# Mutating a minibinder against a bacterial PTS EIIA type-2 domain-containing protein

The target was a bacterial PTS EIIA type-2 domain-containing protein.

Target sequence: MQLKISEYLRPEAIIMEIKAKDKIAAINELVDHMVRNKLVSNGEEFVKALAKRENLESTGIGDGIAIPHARTNAVEDLILAFARSPKGIDFSSIDGKPSHIIFLIASPEGKKSEYIMALAKLSRFLRKHAVRELLRNAKDPVDVMDIVKKNEE

Starting binder: NEKEERLRYLERELDRLAEEIERMFYQLFRLGAAVRQAKDSERRRELQREYERLAERFDELVEEYRKIAEERKRLKQ

Predicted complex (target, then binder):
Amino acid sequence: MQLKISEYLRPEAIIMEIKAKDKIAAINELVDHMVRNKLVSNGEEFVKALAKRENLESTGIGDGIAIPHARTNAVEDLILAFARSPKGIDFSSIDGKPSHIIFLIASPEGKKSEYIMALAKLSRFLRKHAVRELLRNAKDPVDVMDIVKKNEE
Amino acid sequence: NEKEERLRYLERELDRLAEEIERMFYQLFRLGAAVRQAKDSERRRELQREYERLAERFDELVEEYRKIAEERKRLKQ
Repeated sequence: MQLKISEYLRPEAIIMEIKAKDKIAAINELVDHMVRNKLVSNGEEFVKALAKRENLESTGIGDGIAIPHARTNAVEDLILAFARSPKGIDFSSIDGKPSHIIFLIASPEGKKSEYIMALAKLSRFLRKHAVRELLRNAKDPVDVMDIVKKNEE
Repeated sequence: NEKEERLRYLERELDRLAEEIERMFYQLFRLGAAVRQAKDSERRRELQREYERLAERFDELVEEYRKIAEERKRLKQ
């Protein structure tokens, strides 16, 4: 299984300047964006699943990154979204710093293999300092997609 | 019958590995943060070595997961 993150991240699921100031507001803003772009139909159920997971353990993993994620049948297939916050979002991160790069991952219960591989690929991808810098300096959604495509291996 | 037994075994292994990968995902980032927060250079180097070992183990588990998932796919064809 050769999962590519770029196949599950749509340009329509990219917010170059998210306005939220905290993690629950960020989840709501991302999901609302995805609903407006017809990527998700049941936004309330989706927010509930993401918030429930976030409340168990913060997904603010440090180095300016948060990865809100959930397995929920509120989505029909593995889906990724991306948001950038130039000002930073309080995700209660491990290192006490704001999050500027947000990757959202979700899948239905029946797509566990894809979900695990996506999580693993994001982990490896985002551990690279150079990648984090490229994403913070990306100009637009096309640039984000190019960065992901060039660095997801 | 043997095919069905093999598939059940592979499904159990995939579930086990998935749980381990998810747990290790968080352990890896927590350890990375500990490295960055360490003030003592000897302690930081020790944590860095532990981080590198954990990252390698994580990658090994993901590769094992991938191989088992691929075998399951072939058996279902």

All structures and binding outcomes here came from computation, not measurement.

## Round 1: D15E+Y26L

On binder helix 1, D15 formed a salt bridge with target K112, while Y26 lay against target R53 and H69 and hydrogen-bonded to both. With D15E+Y26L in place, the binder was predicted to bind better than the starting design, and it became the incumbent.

E15 kept the bridge. L26 gave up the hydrogen bonds and rested against target E57 and H69, while binder F29, R30 and Q37 gained contacts. The smaller leucine may have let the helix settle more closely, though neither mutation was tested alone.

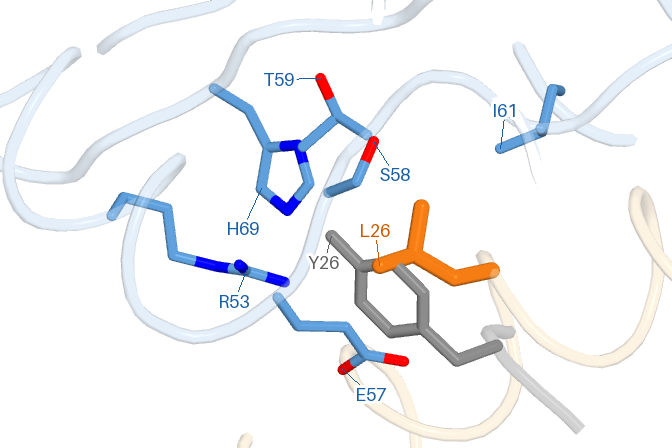
Y26L near target R53, E57 and H69, with the old side chain gray, the new one orange and target residues blue. Here and below, any dashes link polar atoms that lie close in one sampled model; a bond that most other predictions lack is treated as absent in the text.

## Round 2: A18P+F58V+D59G

Binder A18, on helix 1, touched target K112 and I116. On helix 2, F58 covered target A120 and S123, and D59 paired with target R124 and R127. Introducing A18P+F58V+D59G sharply lowered predicted affinity, and the incumbent stayed.

P18 kept its neighbours, but V58 and G59 made no lasting target contact. Losing the ring and the salt bridges probably hurt, and proline and glycine also tend to destabilize helices.

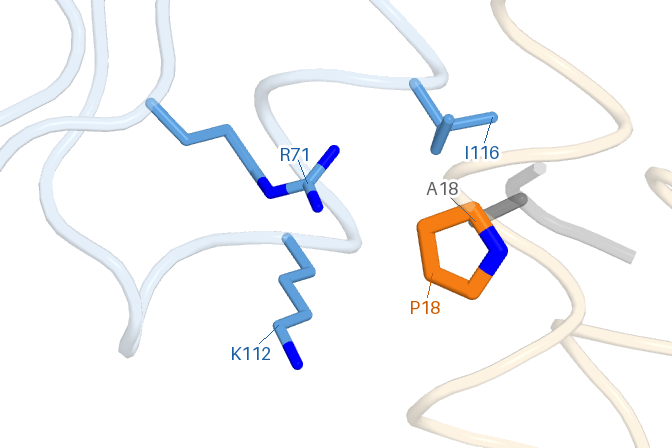
A18P beside target R71, K112 and I116.

## Round 3: E22L+L28M

On binder helix 1, E22 leaned on target I116 and L28 on target R127. In this model, E22L+L28M appeared to leave binding no better or worse, so the incumbent was retained.

Both new side chains kept the same partners, suggesting that these contacts needed only some nonpolar surface.

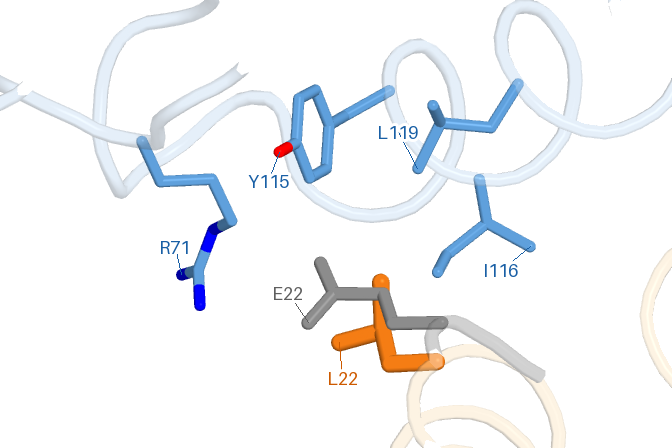
E22L near target Y115, I116 and L119.

## Round 4: E22D+Y51W+A55V

Binder E22 contacted target I116. On helix 2, Y51 rested on target R127, which A55 only grazed. Introduced into the binder, E22D+Y51W+A55V gave a roughly conserved predicted affinity and was not adopted.

D22 bridged to target R53 and hydrogen-bonded to target H69 and Y115. W51 and V55 both met target R127, but binder L28 and D59 lost their contacts with it. Gains and losses may have cancelled.

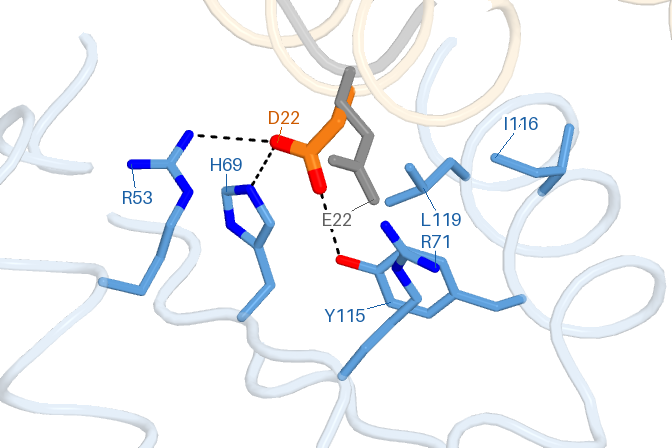
E22D among target R53, H69, Y115 and I116.

## Round 5: L28K+Y65R

Binder L28 lay against target R127. Y65, on helix 2, touched target S113 and I116 and hydrogen-bonded to the serine. The L28K+Y65R variant was predicted to engage the target less strongly than the incumbent did, and was dropped.

K28 hydrogen-bonded to target S123, while R65 kept the tyrosine's partners and added target K112. Binder D59 lost its bridge to target R127. Extra positive charge near these basic target residues was a plausible cause.

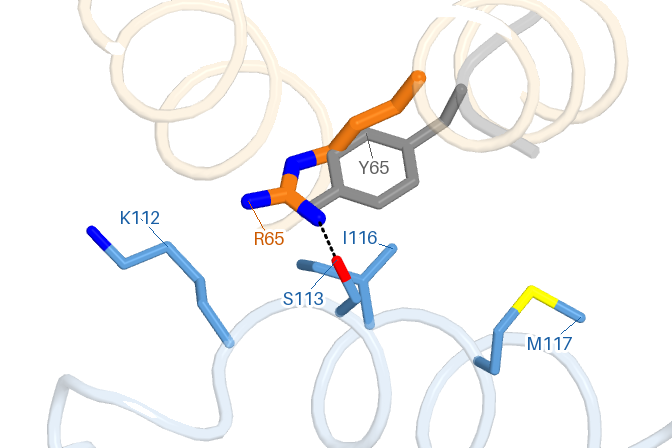
Y65R near target K112, S113 and I116.

## Round 6: F58G

The ring of binder F58 sat over target A120 and S123. With F58G in place, the binder was expected to bind far worse, and the incumbent stood.

G58 had no persistent contact with the target. The small target alanine probably needed a large nonpolar partner to cover it, and glycine may also have loosened helix 2.

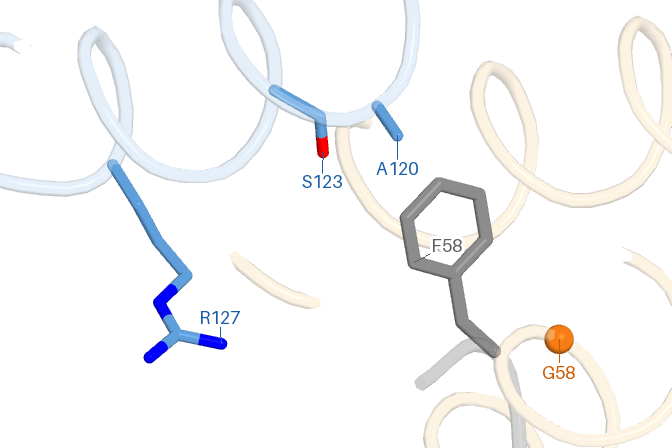
F58G opposite target A120, S123 and R127.

## Round 7: E22M+A33H+D59Y

Binder E22 touched target I116, and D59 bridged to target R124 and R127. A33, on helix 1, just reached the target loop of I61, G62 and D63. Introducing E22M+A33H+D59Y left predicted affinity about level, and the incumbent remained.

H33 hydrogen-bonded to target D63 and contacted target G62, I94 and D95. M22 added target Y115, while Y59 traded salt bridges for packing and hydrogen bonds around target A120, S123 and R124. The lost bridges may have offset the added contacts.

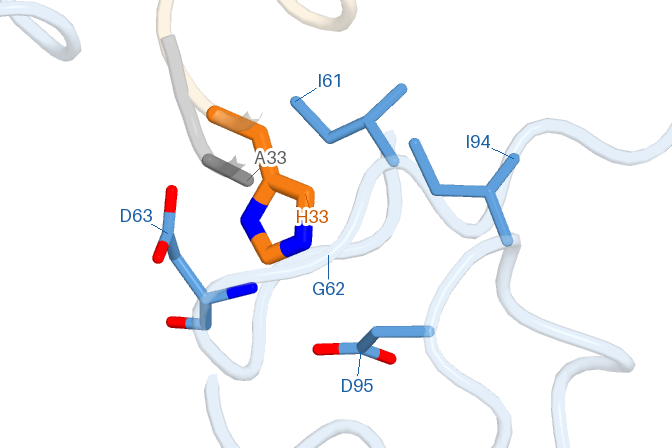
A33H beside target G62, D63, I94 and D95.

## Round 8: F29I

Binder F29, on helix 1, nestled among target I61, I67, S123 and L126. In this model, F29I appeared to leave the binder worse at binding, and it was discarded.

I29 retained target I61 and S123 but lost I67 and L126. The shorter, branched side chain apparently could not span this largely hydrophobic patch.

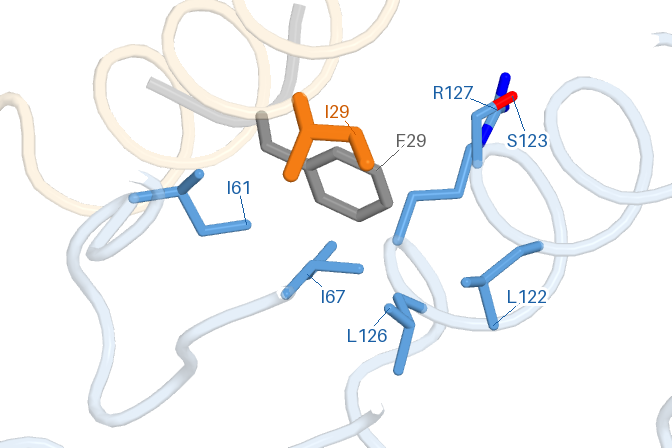
F29I among target I61, I67, S123 and L126.

## Round 9: E15D+R30K+Y65V

Binder E15 paired with target K112. R30, on helix 1, bridged to target E57, touched target I94 and hydrogen-bonded to the backbone of target S58. Y65 met target S113 and I116. Together, E15D+R30K+Y65V gave an essentially conserved computed affinity, and the incumbent was kept.

D15 and K30 preserved the salt bridges, though the backbone bond disappeared. V65 lost the hydrogen bond to target S113 but contacted target S113, I116 and M117. Retaining the charges and nonpolar coverage seemed sufficient.

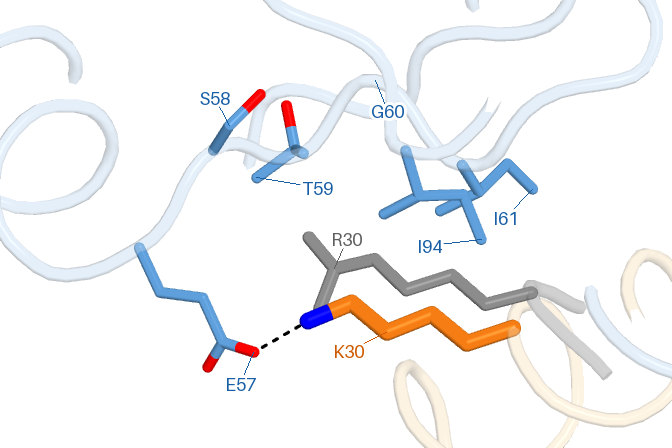
R30K near target E57, S58 and I94.

## Round 10: F25I

Binder F25, on helix 1, pressed against target I67, L119 and S123. The F25I variant was predicted to engage the target more strongly than the incumbent did, and replaced it.

I25 kept target L119 and S123 but lost I67. Binder E22 reached target L119, Y65 reached target M117, and Y51 hydrogen-bonded to target R127, while binder L26, F29 and R30 shed contacts. A smaller hydrophobe may have let both helices reseat, though the contacts did not clearly explain the gain.

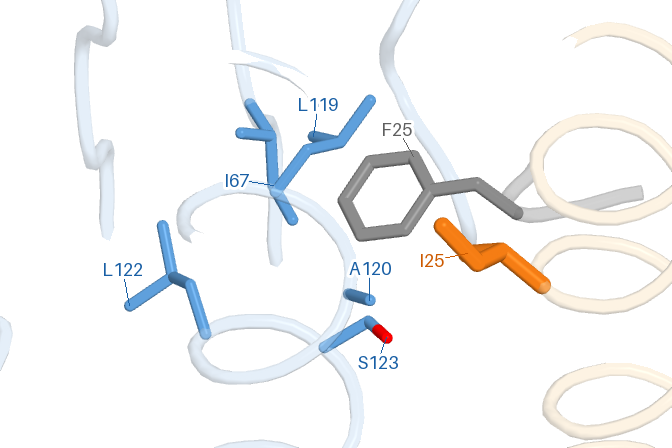
F25I near target I67, L119 and S123.

## Round 11: R36H+Y65M

Binder R36, on helix 1, bridged to target D63 while lying near the like-charged target R132. Y65 spanned target S113, I116 and M117. With R36H+Y65M in place, modelled binding was far worse, and the pair was rejected.

H36 scarcely reached target D63, and M65 retained only target S113. Both the missing salt bridge and the reduced hydrophobic coverage could have contributed.

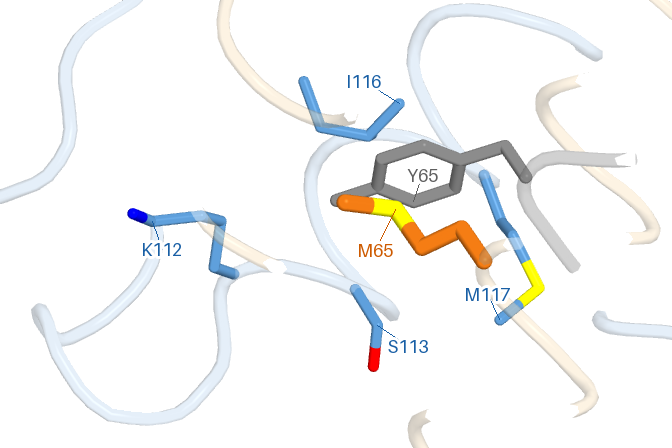
Y65M beside target S113, I116 and M117.

## Round 12: Q37R+V62A

Binder Q37, on helix 1, had no stable target partner, whereas V62, on helix 2, sat against target M117 and A120. Introducing Q37R+V62A greatly lowered predicted affinity, leaving the incumbent in place.

R37 only brushed target D95, and A62 hardly reached the valine's partners. Lost hydrophobic packing seemed the likelier cause, although the mutations were not separated.

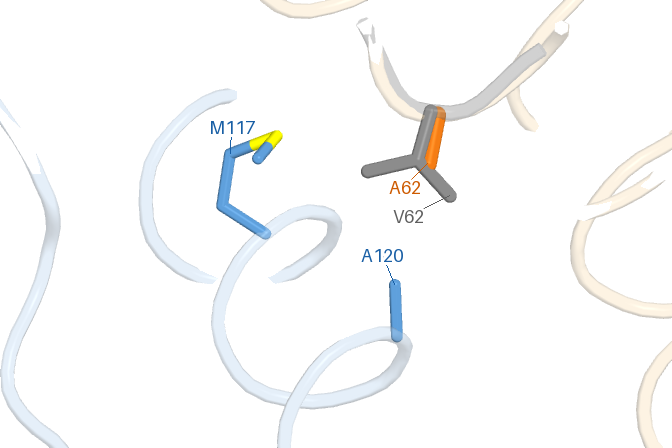
V62A opposite target M117 and A120.

## Round 13: R30N+R66K

Binder R30 touched target I94, and R66, on helix 2, lay along target M117. In this model, R30N+R66K appeared to weaken binding, so neither mutation was kept.

N30 still met target I94, and K66 touched target M1 as well as M117. The contacts did not explain the decline.

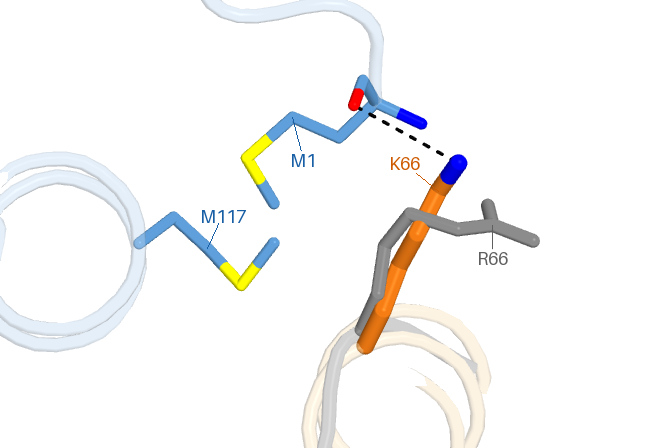
R66K near target M1 and M117.

## Round 14: E15K+R36M+Q37M

Binder E15 and R36 bridged to target K112 and D63, respectively, while Q37 lacked a regular partner. Introduced into the binder, E15K+R36M+Q37M gave a severely compromised predicted affinity and was set aside.

K15 only skimmed target K112, and neither methionine held a target contact. Removing complementary charges at two distant points on helix 1, and setting lysine against lysine, probably accounted for the loss.

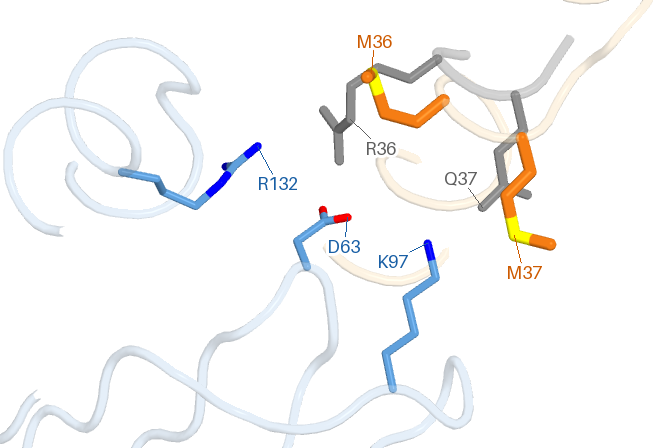
R36M+Q37M near target D63, K97 and R132.

## Round 15: E22D+F58M

Binder E22 rested on target L119, and F58 on target A120. The E22D+F58M variant was predicted to engage the target far less strongly than the incumbent did, and was abandoned.

D22 again engaged target R53 and H69. M58 merely grazed target S123 and R127, while binder V62 lost target A120 and R66 lost target M117. Because E22D had been tolerated among other mutations in round 4, the missing ring was the stronger suspect.

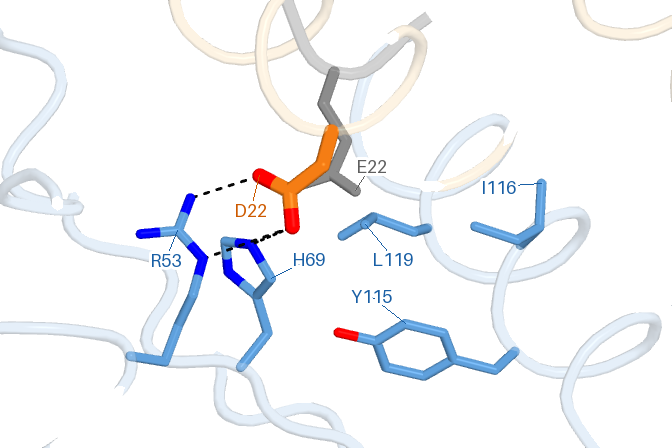
E22D beside target R53, H69 and L119.

## Round 16: F58H

Binder F58 covered target A120 in the incumbent. With F58H in place, the binder was expected to bind far worse, and phenylalanine was retained.

H58 made only marginal contact with target A120, and binder Y65 lost target M117. A smaller, more polar ring apparently could not supply the necessary hydrophobic surface, consistent with the valine, glycine and methionine variants.

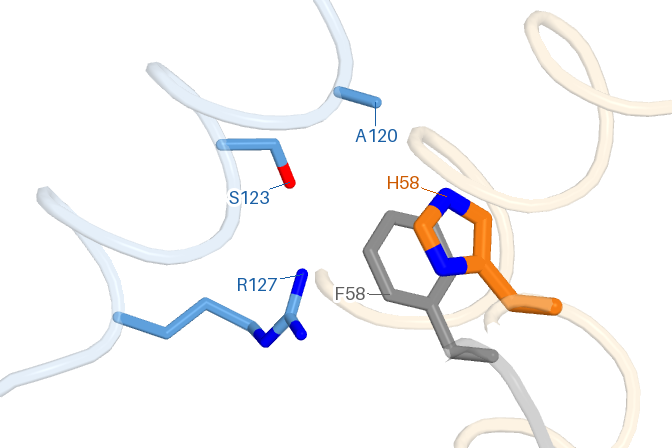
F58H opposite target A120, S123 and R127.

## Round 17: A33R+Y65V+A69G

Binder A33 had no consistent target contact. Y65 lay across target S113, I116 and M117, and A69, also on helix 2, just reached target S113. Introducing A33R+Y65V+A69G raised predicted affinity, making this variant the incumbent.

R33 bridged to target D63, hydrogen-bonded to the backbone of target I61 and lay against target I94 and D95. V65 and G69 kept their predecessors' partners, while binder E11 and L14 gained contacts with target K112. The arginine's reach into the acidic loops offered the most direct explanation, but it was never tested alone.

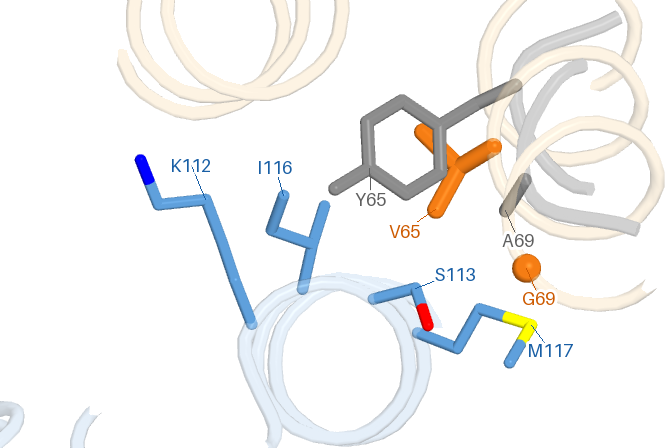
Y65V+A69G near target K112, S113, I116 and M117.

## The final design: D15E+F25I+Y26L+A33R+Y65V+A69G

The best design combined the mutations of rounds 1, 10 and 17. It was predicted to bind far better than the starting binder, with a confidently modelled interface.

Final binder: NEKEERLRYLERELERLAEEIERMILQLFRLGRAVRQAKDSERRRELQREYERLAERFDELVEEVRKIGEERKRLKQ

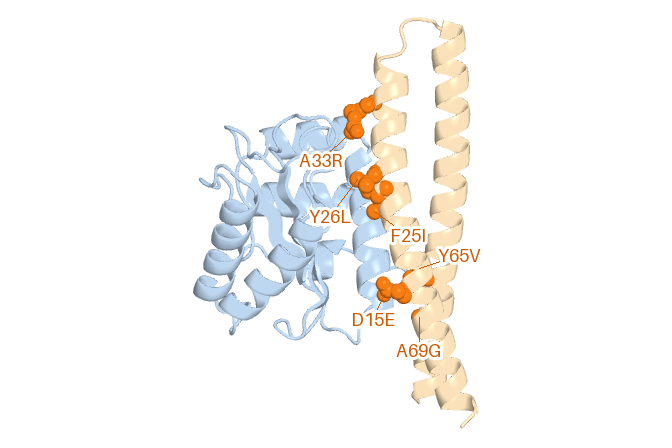
The final complex, with the target pale blue, the binder pale orange and side chains that differ from the start as orange spheres.

## What this target wants from a binder

The predictions favored a hydrophobic centre with carefully sized side chains. Single mutations gave the clearest evidence: phenylalanine at binder position 58 over target A120, phenylalanine at 29 against target I61 and L126, and the smaller isoleucine at 25 beside target L119. Combined mutations suggested keeping valine at binder position 62 and leucine at 26. At binder position 65, either valine or tyrosine covered target S113, I116 and M117.

Around this centre, the predictions favored complementary charges: an acid at binder position 15 facing target K112, and arginines at 33 and 36 facing target D63, although all of this evidence came from combined mutations. Binder position 22 appeared more forgiving, accepting acidic or nonpolar side chains in several combinations.

The predictions argued most firmly against smaller or more polar replacements for binder F58. They also disfavored combinations that broke the salt bridges to target K112 or D63, added positive charge near target K112 and R127, put proline in helix 1, or replaced binder R30 and R66 together. Extra contacts alone did not reliably improve predicted binding.